The target was a transposase from Burkholderiales, or possibly one domain of it, with this sequence: MRRLAARVARVIRIDEVWLAVDPLDMRAGFDTALARVITVFGAAHPHHAYLFANRRANRLKVLVHDGIGIWLAARRLNEGQFVWPHAGSEPKQHALTQEQLAGLVVGLPWQRIGPNGVIRVV

The starting design was a 68-residue minibinder: ETKLEYLKNAPNGSAMIEVDEEEAEELEQQLEDLMDEEEEESGKDTMWVIYRNEDGTYYIYYQTFPAQ

The predicted pose of the binder on its target:
């Protein structure tokens, strides 16, 4: 009975965070998102997180392999857009720090997040 | 009452259900549509999560947040 609640409350360890530049159609289902991870990054490694956005960059999907199962989380900004590299640009993928990820998910200019999570705001 | 309505109307603003693969695929599309409706009506950010266990069982979690 409480095993399900414990599984949901489990802390997921993430070792690497990867961003895919090219958009993912948000109608793509769970298996399509997983196939896209394999296509873009070569594998869905345990404890890695993989980030995708739609063309408008107002929706985010995150795929995480936790060593046992696979999480697919979706989030939307009510206003504005996630800051995303231009579709078609190189490199086709970016590694993010944990601080950069935290900024990205709330729509901040994550590329400007430097050491200790400090953002240069004007 | 649909499973989507159950998730949407949860008393504490969040709920979780266990579903099979076909239900998970259908609910994923419905949740995308719901995200659009919630934005228009509430102005709140929303999140959902689909988890596939190694045994093929799916769990779906839905939650709303205060707008930033």
């Amino acid at each position: 009975m409480r095993r399900l609640a414990a599984r949901v409350a489990r802390v997921i360890r993430i070792d690497e965070v990867w961003l895919a530049v090219d958009p993912l159609d948000m109608r793509a289902g769970f298996d399509t998102a997983l196939a896209r991870v394999i296509t873009v990054f070569g594998a869905a490694h345990p404890h890695h997180a993989y980030l995708f956005a739609n063309r408008r960059a107002n929706r985010l999907k995150v795929l995480v392999h936790d060593g046992i199962g696979i999480w697919l989380a979706a989030r939307r900004l009510n206003e504005g857009q996630f800051v995303w590299p231009h579709a078609g640009s190189e490199p086709k993928q970016h590694a993010l720090t944990q601080e950069q990820l935290a900024g990205l998910v709330v729509g901040l200019p994550w590329q400007r997040i430097g050491p200790n999570g400090v953002i240069r705001v004007v | 009452e649909t499973k989507l309505e159950y998730l949407k109307n949860a008393p504490n603003g969040s709920a979780m259900i266990e579903v099979d693969e076909e239900e998970a695929e259908e609910l994923e599309q419905q949740l995308e549509d719901l995200m659009d409706e919630e934005e228009e009506e509430s102005g709140k950010d929303t999140m959902w999560v689909i988890y596939r266990n190694e045994d093929g069982t799916y769990y779906i979690y839905y939650q709303t947040f205060p707008a930033q």

The site centered on a target strand running from I70 to R76. The binder's second strand paired with it backbone to backbone, with binder W48, I50 and R52 opposite target A74, L72 and I70. Alongside, the binder's second helix presented acidic side chains to target R59 and K61, while target F30 and W71 offered aromatic surfaces for packing. All structures and binding changes here were computed by a model, and none was measured. Each step was made on the best design so far, called the working design.

The first step was Y61S, in the binder's third strand, where the tyrosine had no steady contact with the target. The binder with Y61S was predicted to bind more avidly than the starting design, and it became the working design. The serine made no steady contact either, but binder W48 now packed against target L72. Any benefit was probably indirect, perhaps a resettling of the binder's sheet.

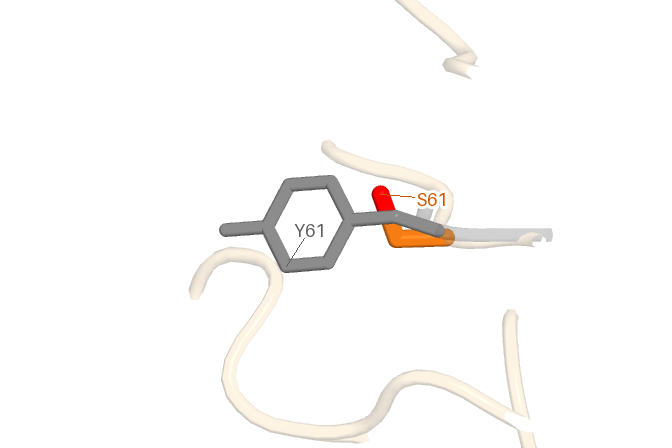
Y61S, with the old side chain gray and the new one orange; target residues are blue in these close-ups, but none was near enough to draw here. Only one of the repeated predictions is pictured each time, with dashes for its possible hydrogen bonds; some don't hold up in repeat predictions, and the text doesn't count them.

G43S changed a binder loop glycine that only grazed target N78. With G43S in place, predicted binding stayed about as before, so the glycine was kept. Serine likewise just brushed N78, apparently finding room without gaining a useful partner.

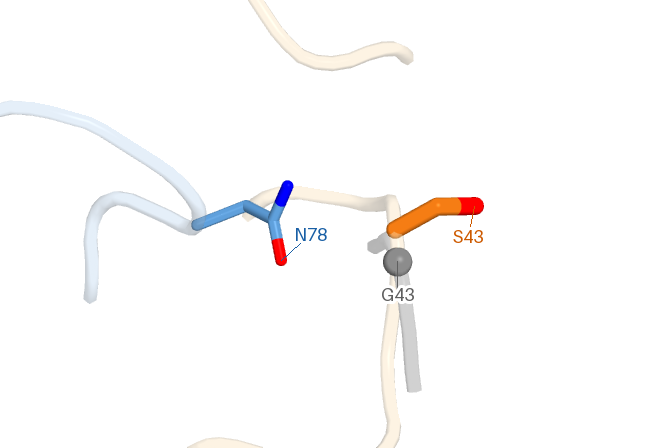
G43S beside target N78.

E39Q altered a binder loop glutamate that formed a salt bridge with target R56, hydrogen-bonded to target N58 and lay against target R76. Next to the working design, the variant was predicted to bind about equally well, and it was set aside. Glutamine retained only the R76 packing, and binder D36 lost a salt bridge to target R27. These polar links may have been worth little, as is common where water competes for them.

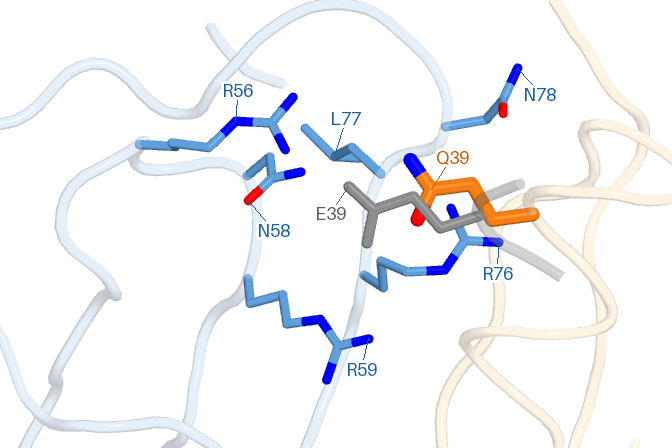
E39Q among target R56, N58, R59 and R76.

D45E+R52K changed both ends of the pairing strand. Binder D45 had a salt bridge to target R75, packed on L77 and hydrogen-bonded to the N78 backbone. Binder R52 lay against target F30, formed a salt bridge with D31 and paired with the I70 backbone. This binder was expected to bind less avidly than the working design and was dropped. E45 kept only the R75 bridge, while K52 lost the D31 bridge. Both charges were conserved, so side-chain length and shape probably mattered, though either substitution could have been responsible.

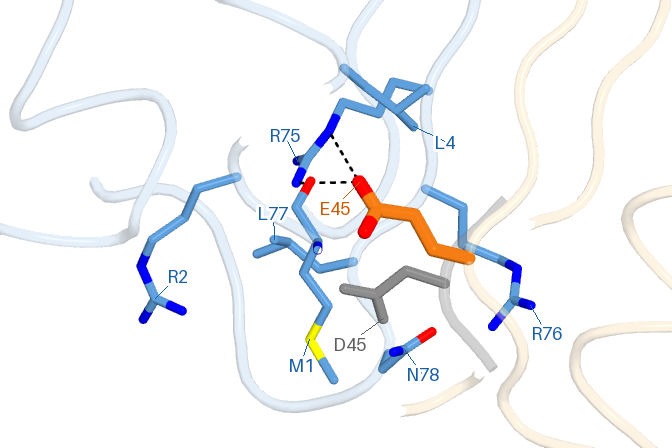
D45E near target R75, L77 and N78.

Q29R replaced a glutamine in the binder's second helix that lightly touched target R27. Once the substitution was made, modelled binding was essentially unchanged, and it was not retained. The arginine found no steady partner, and binder E39 slipped off target R76. Position 29 seemed to contribute little.

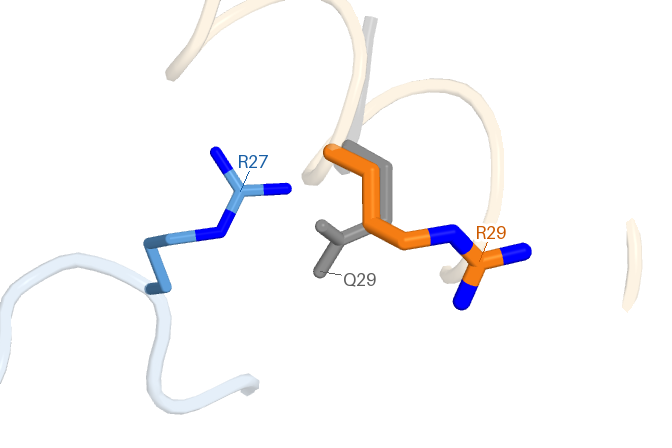
Q29R beside target R27.

R52L+E54R changed binder R52, with its contacts to target F30, D31 and I70, and the loop residue E54, which rested on target I68. Compared with the working design, the variant was predicted to bind worse and was discarded. Leucine preserved the F30 packing and backbone pairing but could not bridge to D31. R54 still touched I68 and added a hydrogen bond to the target's G67 backbone, while binder D33 and D36 lost salt bridges to target R27. Losing the D31 bridge was common to both R52 variants, making it a plausible cause, although neither tested it alone.

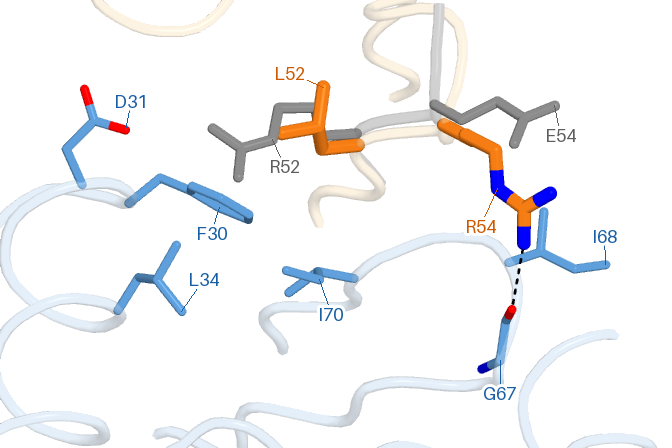
R52L+E54R near target F30, D31, G67, I68 and I70.

T46S+N53D returned to the pairing strand. Binder T46 had both a backbone pairing and a further hydrogen bond with target R76, whereas N53 hardly reached target I68. The binder with both was expected to bind more avidly and became the working design. S46 kept just the backbone pairing, and D53 only skimmed target G69. Nearby, binder E38 and E39 gained salt bridges to target R76 and R59, respectively, although E39 stopped packing on R76. A rearranged acidic loop may have helped, but neither substitution could be credited separately.

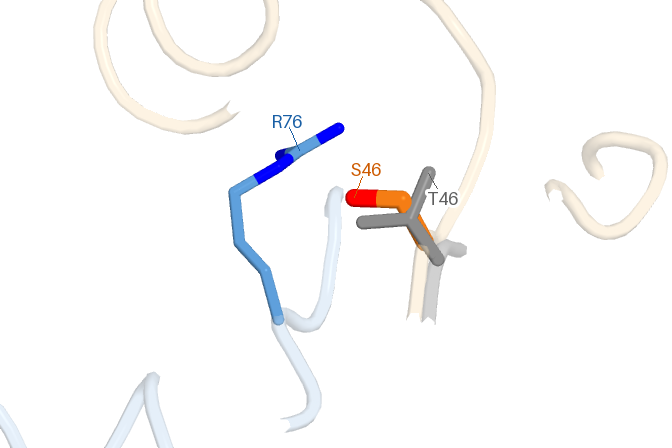
T46S beside target R76.

E38Q+K44L+E54G came next. Binder E38 had the salt bridge to target R76, K44 hydrogen-bonded to that arginine through its backbone, and E54 packed on target I68. With all three in place, the binder was predicted to bind more tightly, and they were carried forward. Q38 packed against R76 and hydrogen-bonded to it, including through its own backbone. L44 preserved the backbone bond, and G54 largely gave up I68. A closer fit around R76, or one less positive charge near this basic patch, could explain the gain; the contributions were not separated.

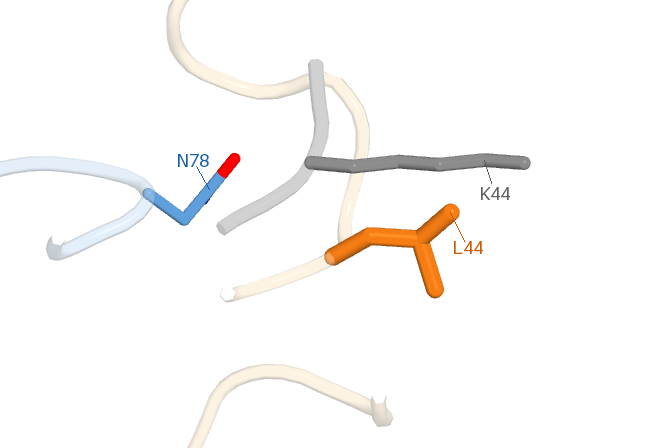
K44L near target N78.

A15Q lengthened a binder loop residue that had only glancing contact with target L4, A5 and R7. Against the working design, the variant was computed to bind about equally well, so alanine stayed. Glutamine packed on target R2 and hydrogen-bonded to its backbone. Contacts so near a chain end, which is often mobile, may have offered little.

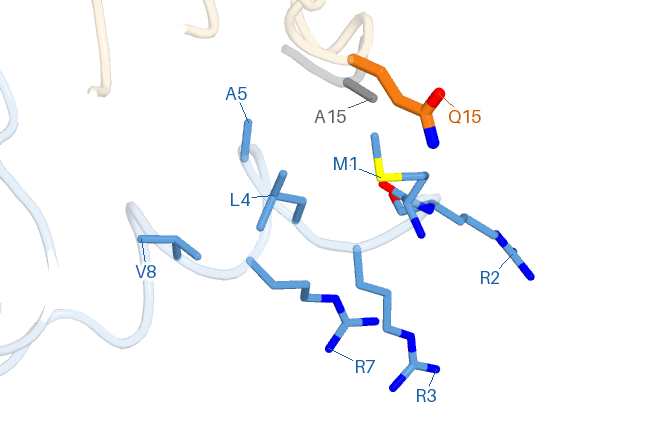
A15Q near target R2, L4, A5 and R7.

W48Y changed a central residue of the pairing strand, where the binder's tryptophan packed on target K61, L72 and A74 and paired with the A74 backbone. The binder with W48Y was predicted to bind more avidly and became the working design. Tyrosine kept both kinds of contact with A74, gave up L72 and hydrogen-bonded to K61. Binder E28 also settled against target F30 and bonded to its backbone. A smaller ring tipped with a hydroxyl probably suited a spot that combined nonpolar surface with a lysine's charged end.

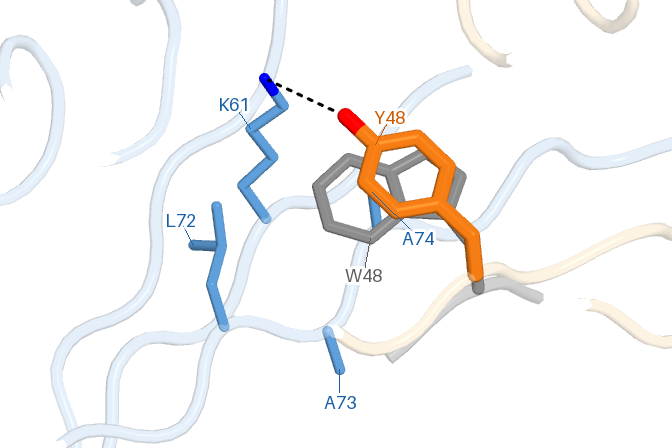
W48Y among target K61, L72, A73 and A74.

A15V+S46R+Y51W followed. Binder A15 now had no steady target contact, S46 paired with the target's R76 backbone, and Y51 hydrogen-bonded to target D66 while packing on D66, G69, I70 and W71. With these substitutions, predicted binding remained about the same, and none was kept. V15 found no partner, and R46 held the backbone pairing despite bringing positive charge near R76. W51 retained the D66 hydrogen bond and W71 packing. Another aromatic hydrogen-bond donor could apparently stand in for tyrosine, though opposing effects might have cancelled.

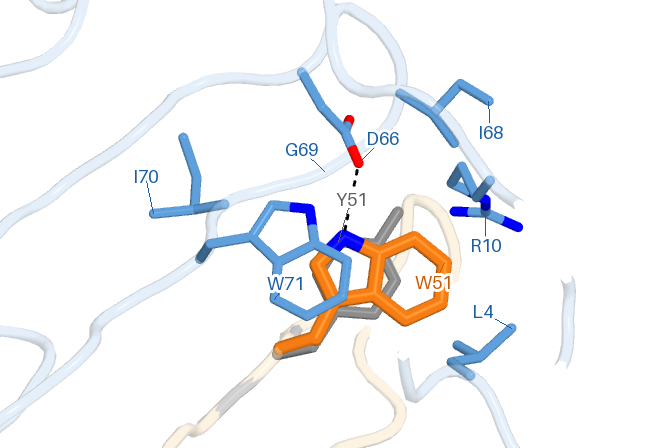
Y51W among target D66, G69, I70 and W71.

M16F+M35V+S46A involved binder M16, which rested on target W71; M35, which packed on target R59, R75 and R76; and S46, paired with the R76 backbone. Next to the working design, this variant was predicted to bind worse and was dropped. F16 touched target A5 as well as W71, and A46 kept the pairing. V35 no longer reached R75, binder Q38 lost its packing on R76, and binder E28 lost its salt bridge to target K61. Short, branched valine may have fitted the arginines less well than flexible methionine, but its effect was not isolated.

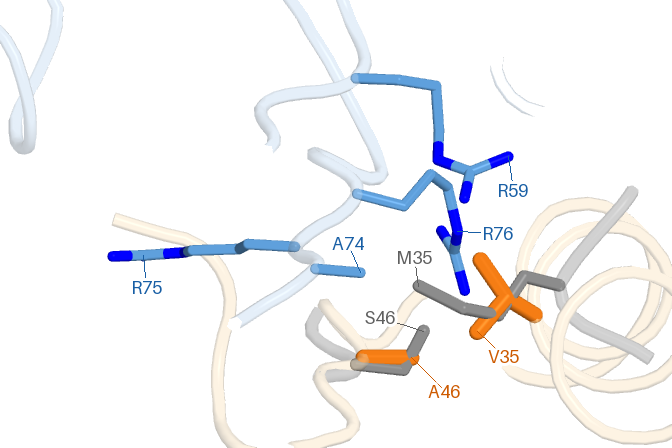
M35V+S46A near target R59, A74, R75 and R76.

M16V changed only the binder methionine lying on target W71. This binder was expected to bind about as avidly as the working design, which stayed unchanged. Valine left W71 and packed on target L4, suggesting that the original contact was replaceable.

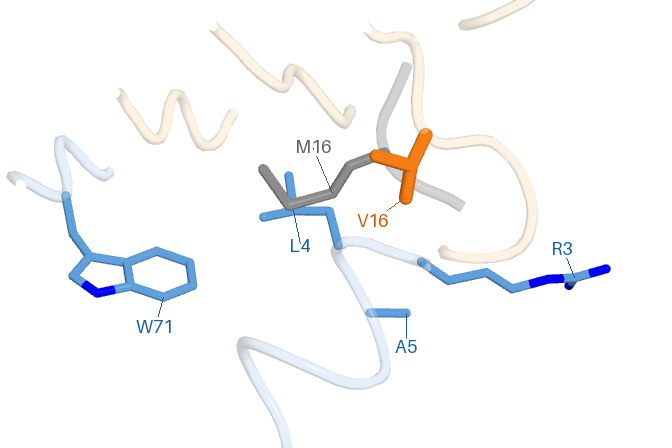
M16V near target L4, A5 and W71.

M47I+I50T altered the pairing strand, where binder M47 packed on target R75, and I50 packed on target F30 and paired with the L72 backbone. Once both were introduced, the binder was predicted to bind more loosely, and they were discarded. The new residues kept the same partners, but binder E28 lost its packing on target G29 and its bond to the F30 backbone. Smaller, more polar threonine may have covered F30 poorly, although M47I could also have contributed.

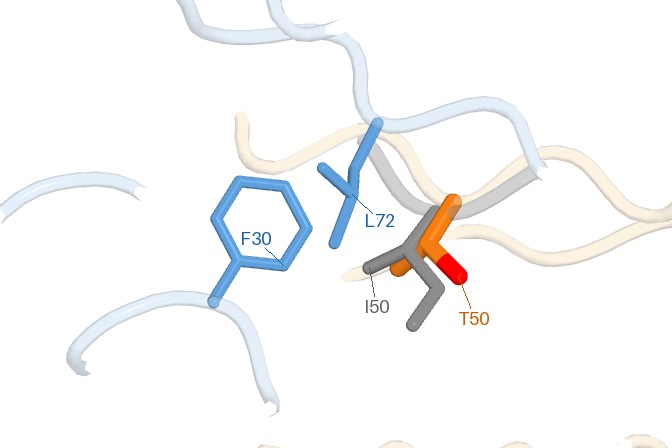
I50T beside target F30 and L72.

F65Y added a hydroxyl to a ring in the binder's third strand that lay against target R75. Relative to the working design, modelled binding was about equal, so phenylalanine remained. Tyrosine had no steady target contact, implying that this packing counted for little.

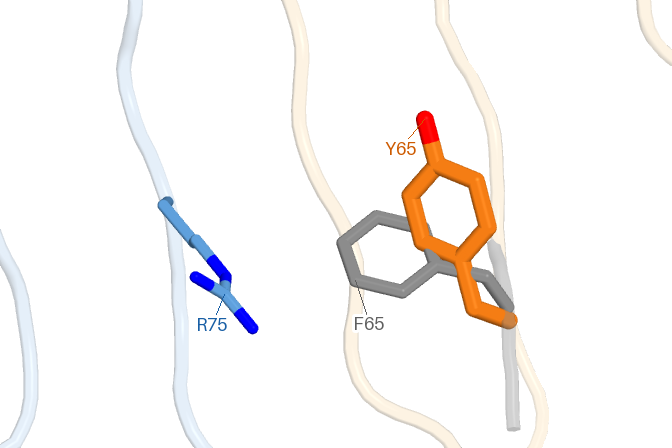
F65Y near target R75.

I50M revisited the binder isoleucine that touched target F30 and paired with L72. The binder with I50M was expected to bind about as avidly as the working design and was not taken forward. Methionine preserved both interactions, though binder M16 and L44 lost contacts with target W71 and R76, respectively. Read alongside the threonine variant, this suggested that nonpolar bulk mattered more here than exact shape.

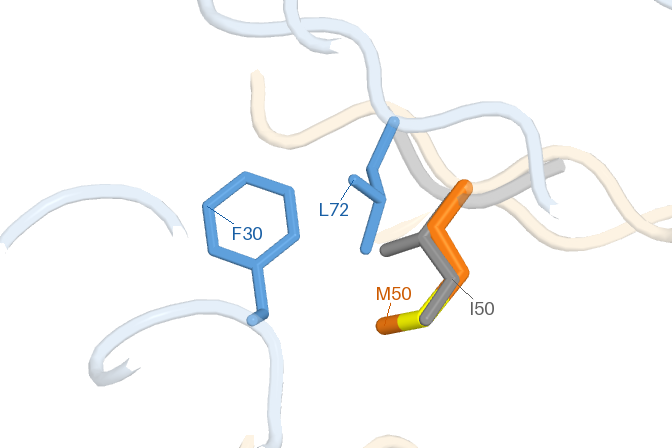
I50M beside target F30 and L72.

S46T+V49P+Y58Q changed binder S46, paired with target R76; V49, packed on target W71 and A73; and Y58, packed on target F30. With this combination, the binder was predicted to bind far more loosely, and it was rejected. T46 kept the pairing, but P49 lost A73 and Q58 scarcely touched F30, which binder E28 also stopped packing against. Proline lacks a backbone amide hydrogen and fits poorly within a sheet, so strand distortion was a likely cause, possibly compounded by uncovering F30.

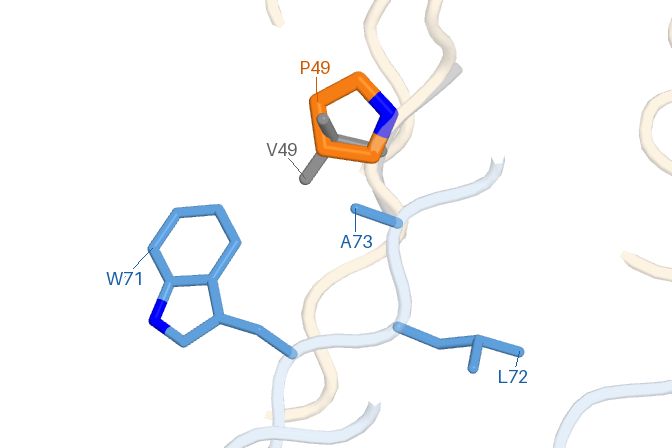
V49P opposite target W71, L72 and A73.

S14N changed a binder loop serine with no steady target contact. Beside the working design, the variant was predicted to bind about equally well, and serine was kept. N14 packed on target R2, and binder Y59 on target M1. As with A15Q, reaching the target's amino terminus seemed to add little.

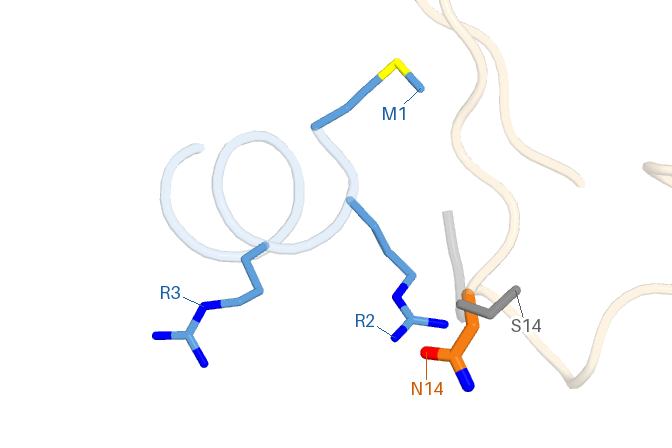
S14N near target M1, R2 and R3.

S42L+Y51E replaced binder S42, which hydrogen-bonded to target N78, and Y51, which bonded to target D66 and packed across D66, G69, I70 and W71. This binder was expected to bind far less avidly than the working design and was discarded. L42 lost N78. E51 still touched W71 and formed salt bridges with target R7 and R10, but placed negative charge near D66. The new bridges apparently could not offset the repulsion, the missing ring and the lost N78 bonds, whose separate costs were unknown.

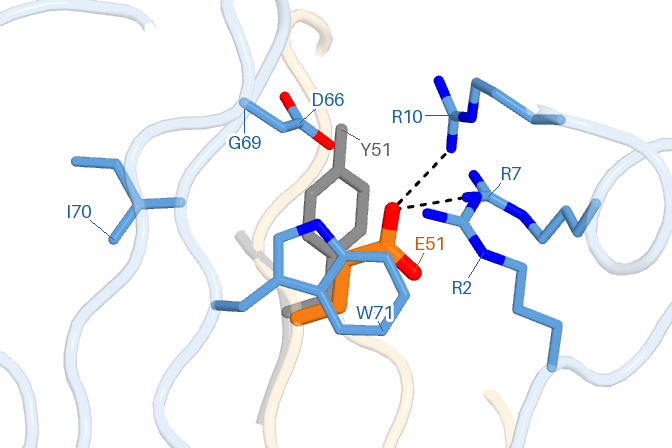
Y51E among target R7, R10, D66 and W71.

The best design overall carried Y61S+T46S+N53D+E38Q+K44L+E54G+W48Y. It was predicted to bind far better than the starting design, with a confidently modelled interface and this sequence: ETKLEYLKNAPNGSAMIEVDEEEAEELEQQLEDLMDEQEEESGLDSMYVIYRDGDGTYYISYQTFPAQ

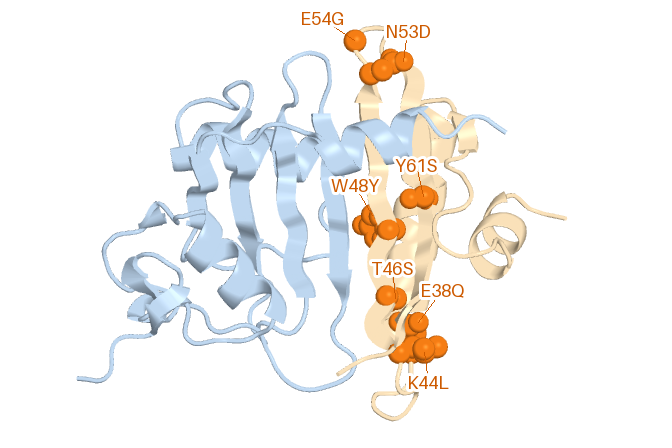
The final complex, with the target pale blue, the binder pale orange and side chains that differ from the start shown as orange spheres.

For this target, the predictions favored an unbroken binder strand paired with target I70 to R76. Along it they favored tyrosine at binder position 48 for target K61, valine at 49 against target W71 and A73, and a sizeable nonpolar residue at 50 against target F30, backed by binder Y58. Binder position 51 suited an aromatic donor to target D66, position 52 an arginine reaching target D31, and position 45 an aspartate for target R75 and N78. Around the target's basic patch, the favored design used acidic E28, E32 and D36, flexible M35 and hydrogen-bonding Q38, with S42 bonded to target N78. Away from the contacts, it preferred serine to tyrosine at binder position 61.

The predictions argued against proline in the pairing strand, an acid beside target D66, smaller polar residues over target F30 and loss of the bridge to target D31, though each warning came from combined substitutions. Extra contacts with the target's amino terminus brought no predicted gain.